# A nanobody against the helical face of a DUF309 domain-containing protein

The nanobody covered a mostly helical surface near the N-terminus of its target, a DUF309 domain-containing protein. There, a hydrophobic patch lay among aspartates and glutamates. All structures and changes in binding described here were computed, and none was measured.

Target sequence: MIGSILIDIEEGIKLFNSSDFFAAHDYFEDLWMNAEQKDKLFFQGMVQISVASYHLTHNNLNGAQSQYIKSADKLKNYLPEYYGVNLEKLLNDADKIKRNIANHLVDYRNQIDAGLILKIDFNKK

Starting nanobody: DVQLVESGGGLVQPGGSLRLSCAASESYISRRIMAWYRQGPGEQRELVAVITGSNRTAYADSVKGRFTISRDNAKNMVYLLMSNLRPEDTAVYYCNRAKRIPWGQGTQVTVSS

Numbering runs sequentially along each chain, without an antibody scheme. The target's hydrophobic patch comprised I2, I5, L6, Y27 and L31. Its acidic pair D8 and E11 met the binder loops CDR2 and CDR1, while its acidic cluster D26, E29 and D30 mainly met CDR3. Each mutant was made from the best design so far, called the baseline, and every replacement was in the binder.

## The hydrophobic patch and its acidic borders

The first mutant combined V50→L and T52→N in CDR2. V50 had rested against target I2, I5 and L6, while T52 had touched target I5 and hydrogen-bonded to D8. Compared with the baseline, this binder showed a loss of predicted affinity. It could not be placed reliably on the target. Leucine may have crowded the patch, but neither replacement was tested alone.

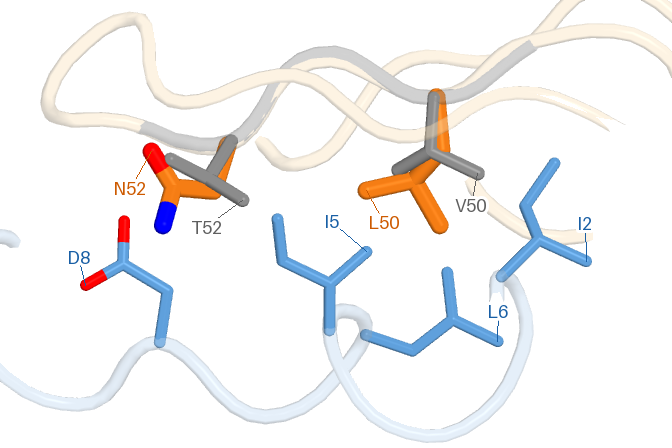
V50→L and T52→N laid onto the baseline's pose, with old side chains gray, new ones orange, and target I2, I5, L6 and D8 blue. The close-ups each come from a single predicted structure, whose polar contacts are dashed; the text counts only contacts that most of the models share.

Next came I33→K and S54→G. Binder I33 had nestled against target L6, Y27 and L31, and S54 had hydrogen-bonded to target D8. With these replacements, predicted binding went down. No dependable pose emerged, though burying a charge among hydrophobic residues is usually costly, and glycine has no hydroxyl to offer an aspartate.

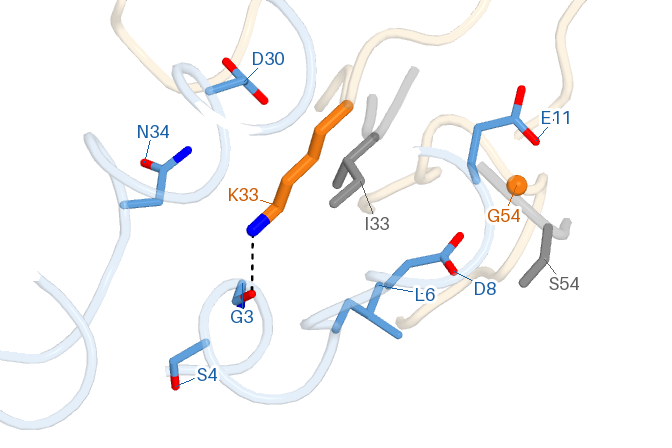
I33→K and S54→G, with target L6, D8, E11, D30 and N34.

R32→H and R56→S removed two arginines, which had formed salt bridges with target D26 and D8, respectively. Judged against the baseline, the computed effect on binding was neutral. H32 still leaned on target D26, S56 only grazed target I5, and binder A98 picked up target D30. The bridges may have been worth little, as is common when water competes for exposed charges. The baseline was kept.

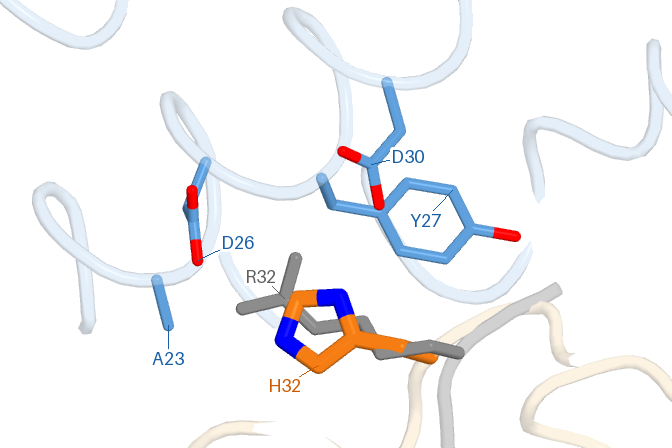
R32→H, with target A23, D26, Y27 and D30.

G53→A was paired with R97→K. G53 had brushed target D8, E11 and Y27, while R97 in CDR3 had bridged target D26 and D30. Predicted affinity decreased relative to the baseline. The pose was uncertain, so no contacts explained the result, although lysine may span neighboring carboxylates less well than arginine's broad guanidinium group.

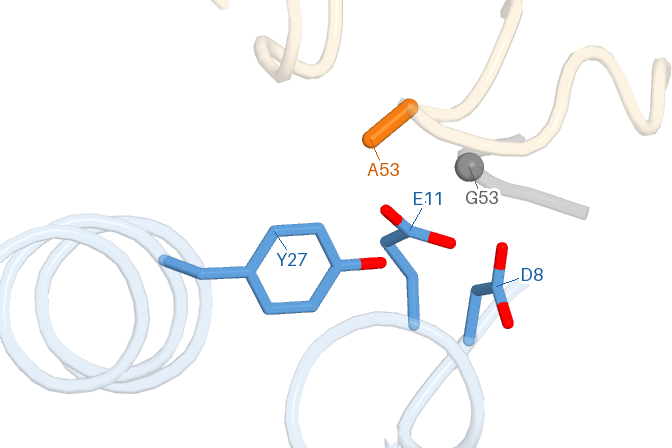
G53→A, with target D8, E11 and Y27.

## Around target E11, D26 and Y27

Another mutant carried R31→L and Y59→R. R31 in CDR1 had made a salt bridge with target E11, and Y59 had scarcely reached target I2. This form was predicted to perform worse than the baseline. Its placement was unresolved, but leucine could offer the glutamate no polar partner, which may have contributed.

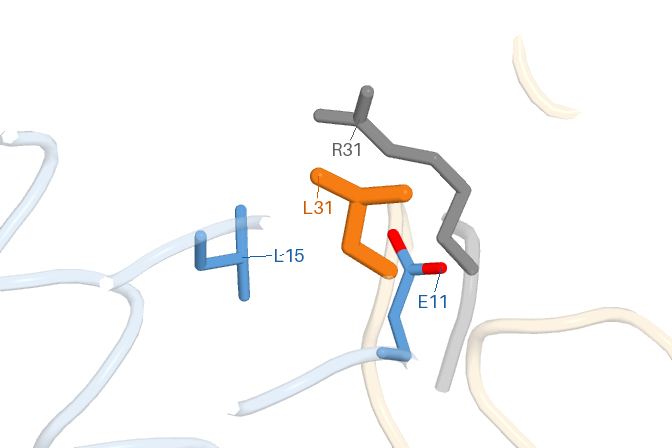
R31→L, with target E11 and L15.

S27→L and R32→F both changed CDR1 beside target D26, which S27 had skimmed and R32 had held in a salt bridge. If tested, this mutant would be expected to come out level with the baseline. Binder L27 found no lasting contact, while F32 lay against target D26. Binder R31 stopped packing against target E11 but gained a bridge to D20, and A98 met target D30. Again the charge at position 32 seemed dispensable, and the starting design remained the baseline.

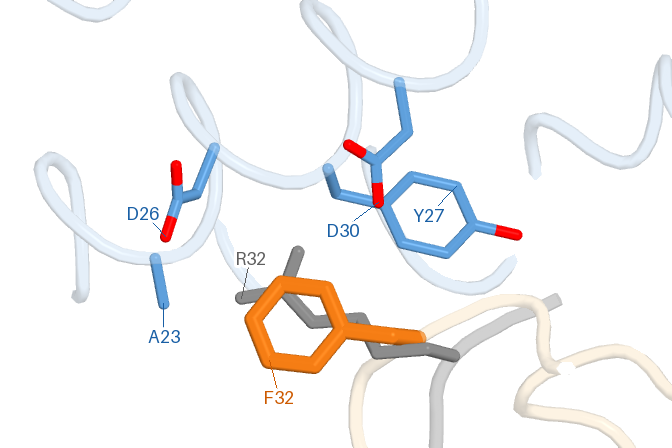
R32→F, with target A23, D26, Y27 and D30.

R31→H came with A98→P. R31 had paired with target E11, and A98 in CDR3 had made a backbone hydrogen bond to target N34. Compared with the baseline, this binder showed a large gain in predicted affinity. H31 packed against and hydrogen-bonded to target E11, P98 kept the backbone bond, and binder K99 settled against target M33 and N34. Histidine preserved a polar partner for the glutamate, and proline may have stiffened CDR3 in a useful shape. Their shares could not be separated, and both entered the baseline.

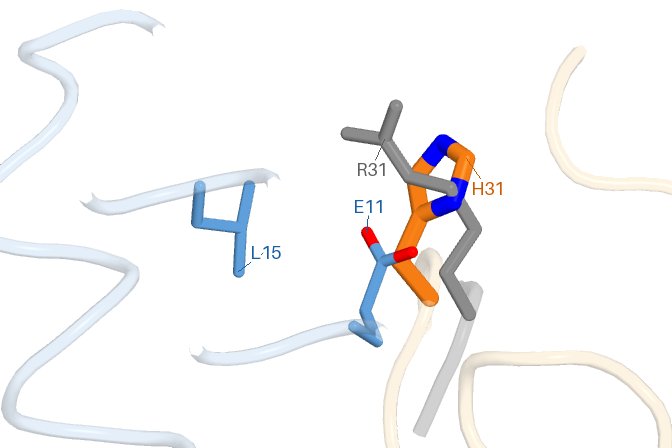
R31→H, with target E11 and L15.

T52→N returned, now with G53→P. T52 had contacted target I5 and D8, and G53 by then had a backbone hydrogen bond to target Y27. With these replacements, predicted binding went up, and both were carried forward. N52 kept a hydrogen bond to target D8, while P53 pressed against target E11 and Y27. Binder H31, A58 and P98 gained target L15, M1 and L6, respectively, whereas binder I33, S54 and A58 lost target L31, D8 and I5. Proline plausibly filled space while restraining the loop. Asparagine's acceptance here cast some suspicion on V50→L in the first mutant.

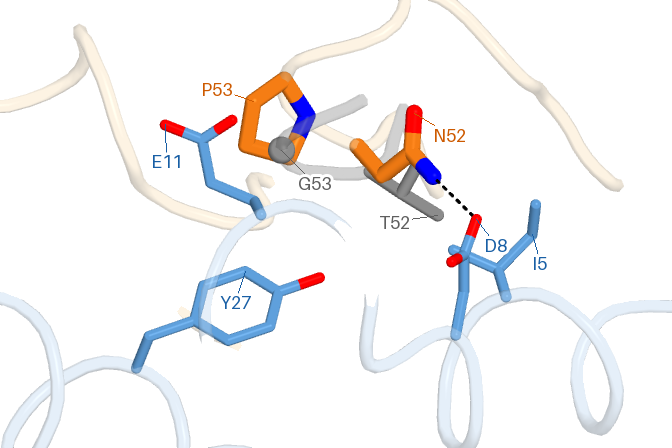
T52→N and G53→P, with target I5, D8, E11 and Y27.

## CDR3 at the acidic cluster, CDR2 at the N-terminus

P98→G and K99→N altered adjacent CDR3 residues. P98 had touched target L6 and bonded through the backbone to N34, against which K99 also lay. Judged against the baseline, the computed effect on binding was a large reduction. No trustworthy pose was found. Exchanging the most constrained residue for the most flexible may have loosened the loop.

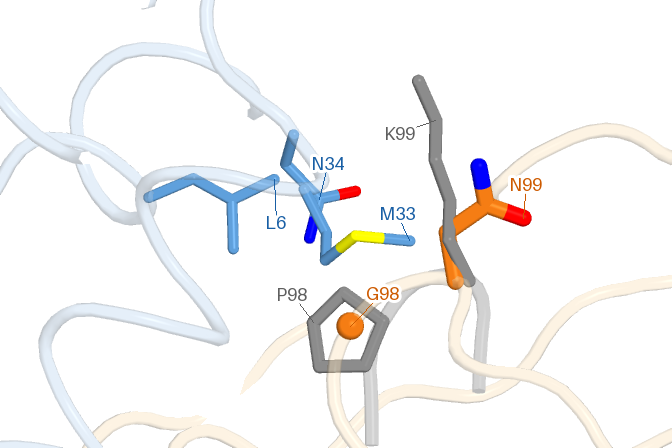
P98→G and K99→N, with target L6, M33 and N34.

The next mutant joined I33→L, A58→S and R100→L. I33 had sat against target L6 and Y27, A58 against target M1 and I2, and R100 had bridged target E29 and D30. Predicted affinity decreased sharply relative to the baseline. Binder L33 kept target Y27 but traded L6 for D30, and S58 hydrogen-bonded to the backbone of target M1 and I2. L100 merely grazed target M33, and binder R97 lost its bridge to target D26. Binder R32 gained bridges to target E29 and D30, apparently too little to offset the losses.

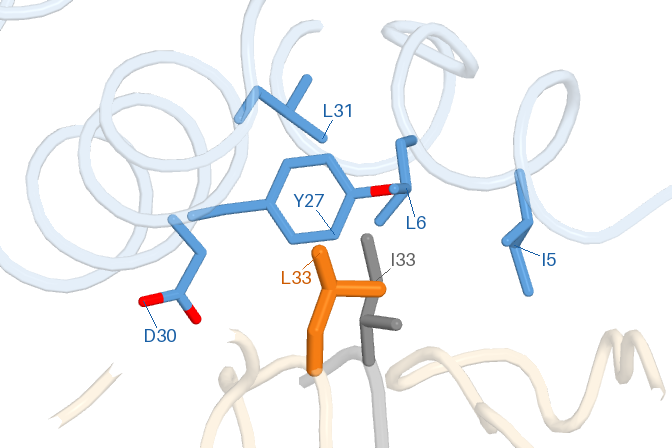
I33→L, with target I5, L6, Y27, D30 and L31.

P53→K, Y59→T and P98→A followed. P53 had contacted target E11 and Y27, Y59 had brushed target I2, and P98 had engaged target L6 and N34. This form was predicted to perform far worse than the baseline. K53 made a salt bridge with target E11 but left Y27, T59 stayed peripheral, and A98 touched target D30 instead. Binder H31 and K99 lost target L15 and N34. Although R32 and R100 also gained salt bridges, added charge pairing seemed a poor substitute for the shape of the proline-bearing loops.

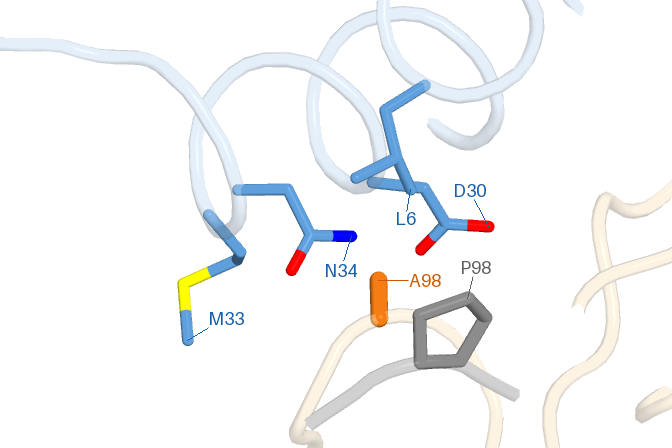
P98→A, with target L6, D30, M33 and N34.

A58→I and P98→Y enlarged two residues, the first lying against target M1 and I2, the second against target L6 and N34. If tested, this mutant would be expected to fall far behind the baseline. Its contacts could not be assigned reliably. Either side chain might have been too bulky, and tyrosine also lacked proline's backbone restraint.

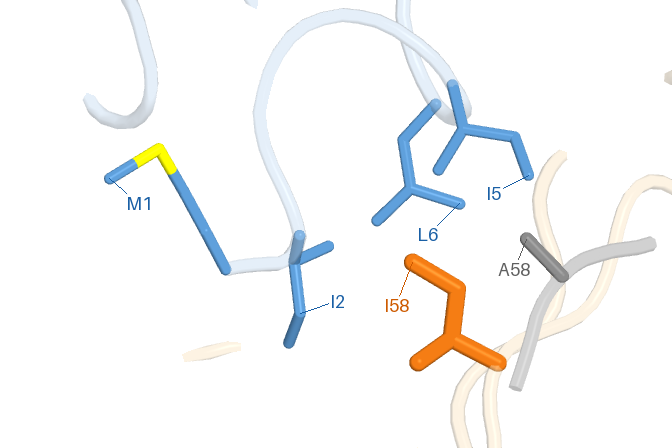
A58→I, with target M1, I2, I5 and L6.

P53→H, R56→Y and A58→F put aromatic rings into CDR2. P53 had touched target E11 and Y27, R56 target I5 and D8, and A58 target M1 and I2. Compared with the baseline, this binder showed a large loss of predicted affinity. H53 kept proline's partners and hydrogen-bonded to target D8, Y56 only skimmed target L6, and F58 covered target I2 and I5. Meanwhile, binder I33, V50 and N52 lost target Y27, I5 and D8, respectively. The rings appeared to make their contacts at their neighbors' expense.

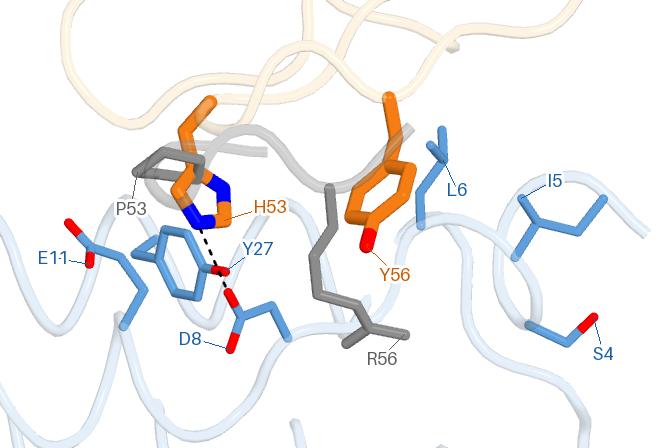
P53→H and R56→Y, with target I5, L6, D8, E11 and Y27.

K99→N was then combined with R100→H. K99 had leaned on target N34, while R100 had bridged target E29 and D30 and touched M33. With these replacements, predicted binding went down steeply. N99 hydrogen-bonded to target N34, but H100 hardly reached M33. Binder R97 lost target D26 and H31 lost target L15, although R32 gained a bridge to target E29. A shorter, mostly neutral histidine probably served the acidic cluster poorly.

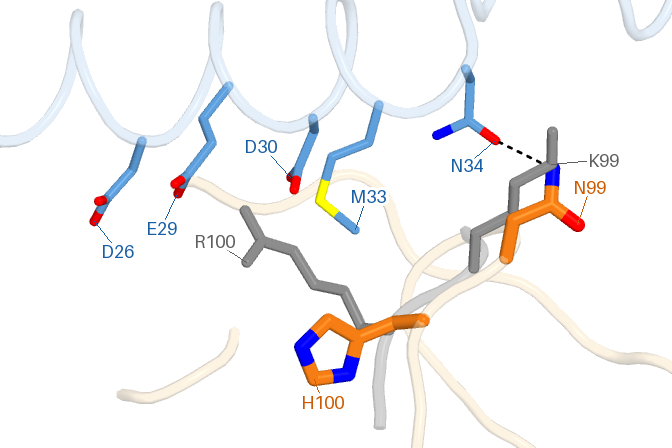
R100→H and K99→N, with target D26, E29, D30, M33 and N34.

P98→Y, K99→Q and R100→K rewrote the stretch of CDR3 that had contacted target L6, E29, D30, M33 and N34. Judged against the baseline, the computed effect on binding was a large reduction. The complex had no well-defined arrangement. Keeping a positive charge at position 100 was apparently not enough when the proline was also gone.

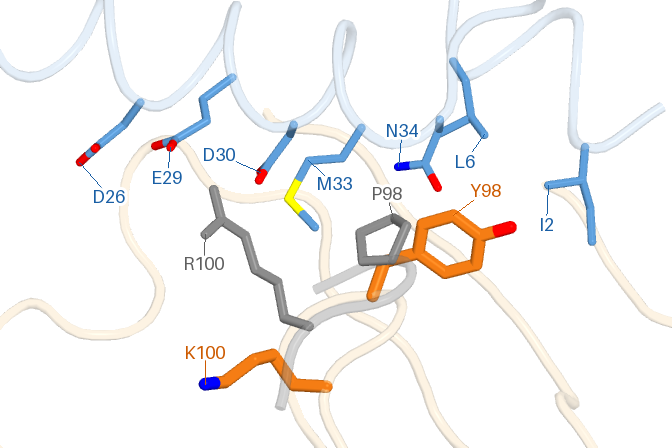
P98→Y and R100→K, with target L6, D26, E29, D30, M33 and N34.

## Across both acidic regions

R32→H, R56→I and R100→L replaced arginines that had bridged to target D26, to D8, and to E29 and D30, respectively. Predicted affinity decreased greatly relative to the baseline, and no reliable pose remained. Positions 32 and 56 had tolerated change in the starting design, so R100 was the likeliest loss to matter, though the combined drop in positive charge could also have counted.

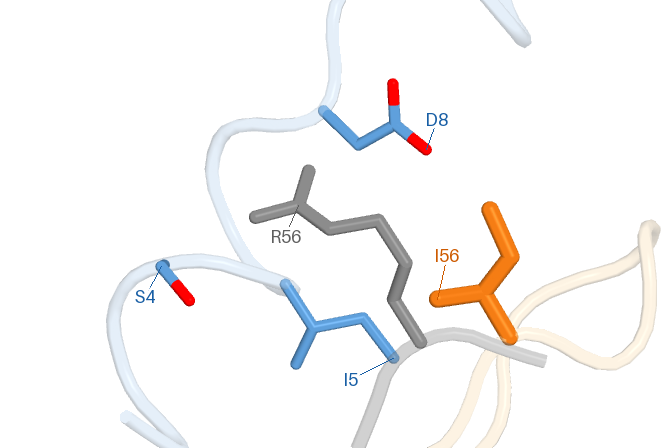
R56→I, with target S4, I5 and D8.

H31→L, P98→H and R100→N came together. H31 had rested on target E11 and L15, P98 had engaged target L6 and N34, and R100 had paired with target E29 and D30. This form was predicted to perform far worse than the baseline. With its placement uncertain and several contact points changed at once, no single cause could be identified.

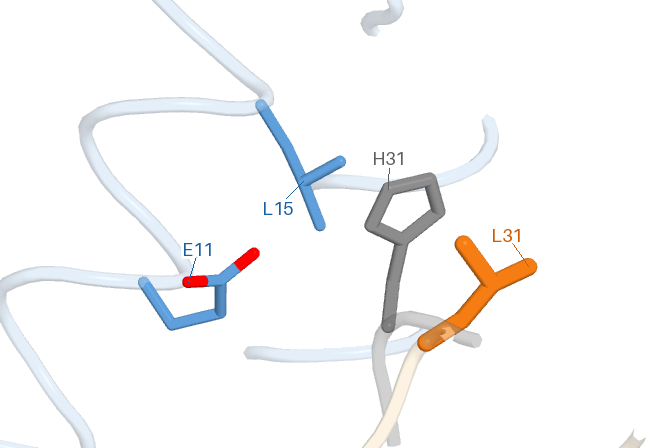
H31→L, with target E11 and L15.

Another mutant carried S54→Q, Y59→L and K99→N. S54 no longer had a steady partner, Y59 had lightly touched target I2, and K99 had lain against target N34. If tested, it would be expected to come out ahead of the baseline, and all three replacements were kept. Q54 reached target E10 and hydrogen-bonded to E11, while L59 and N99 made only glancing contacts. Glutamine's longer reach was a plausible explanation, though it was not isolated. The acceptance of K99→N suggested that its earlier companions, P98→G and R100→H, had driven those losses.

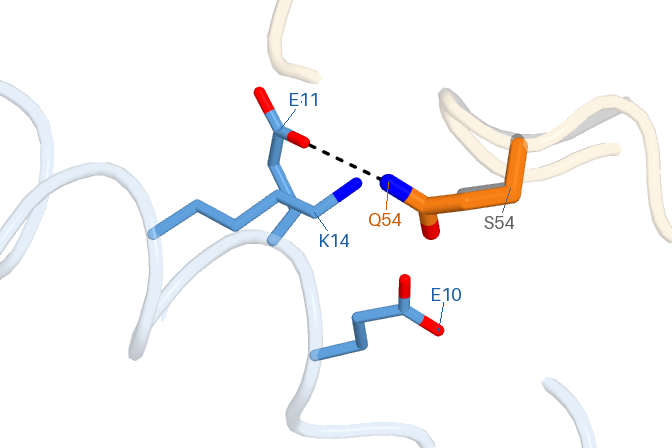
S54→Q, with target E10, E11 and K14.

P53→E was paired with R97→Y. P53 had fitted against target E11 and Y27, and R97 had bridged target D26 and D30. Compared with the baseline, this binder showed a large loss of predicted affinity. No convincing pose was obtained, but adding a negative charge beside one acidic region and removing a positive charge from the other were both likely to be unfavorable.

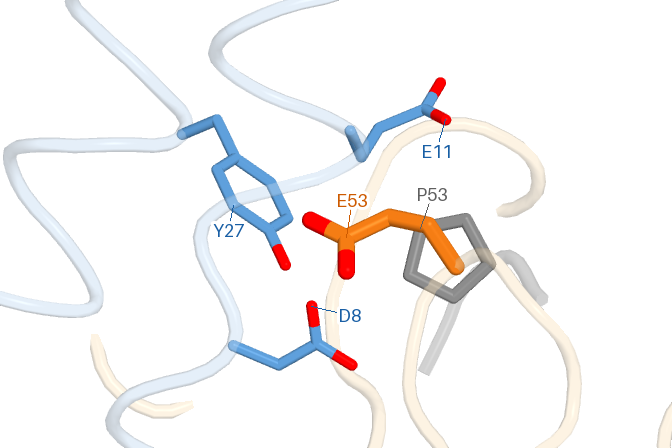
P53→E laid onto the baseline's pose, with target D8, E11 and Y27.

## The whole interface

The best design carried R31→H, T52→N, G53→P, S54→Q, Y59→L, A98→P and K99→N. It was predicted to bind far better than the starting nanobody, and its interface was modelled with confidence.

Final nanobody: DVQLVESGGGLVQPGGSLRLSCAASESYISHRIMAWYRQGPGEQRELVAVINPQNRTALADSVKGRFTISRDNAKNMVYLLMSNLRPEDTAVYYCNRPNRIPWGQGTQVTVSS

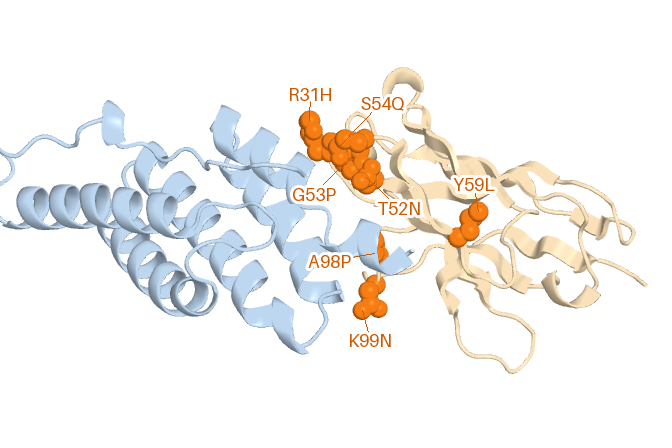
The final complex, with the target pale blue, the binder pale orange, and side chains that differ from the start as orange spheres.

Over the target's hydrophobic patch, the predictions favored modest nonpolar side chains: binder I33, V50 and A58, alongside the unvaried framework residue L47. At target D26, E29 and D30, they favored arginines at binder positions 97 and 100. Around target D8, E10 and E11, they favored hydrogen-bonding partners, namely binder H31, N52 and Q54. Prolines at binder positions 53 and 98 supplied close packing and probably steadied the loops. Positions 32, 56, 59 and 99 each tolerated some change.

The predictions argued against charge at binder position 33, extra bulk at 50 or 58, leucine at 31, and giving up either proline or either CDR3 arginine. Because replacements always came in groups, each of these preferences was an inference. Taken together, they favored matching the chemistry of each part of the surface while preserving loop shape, over simply adding salt bridges to an acidic target.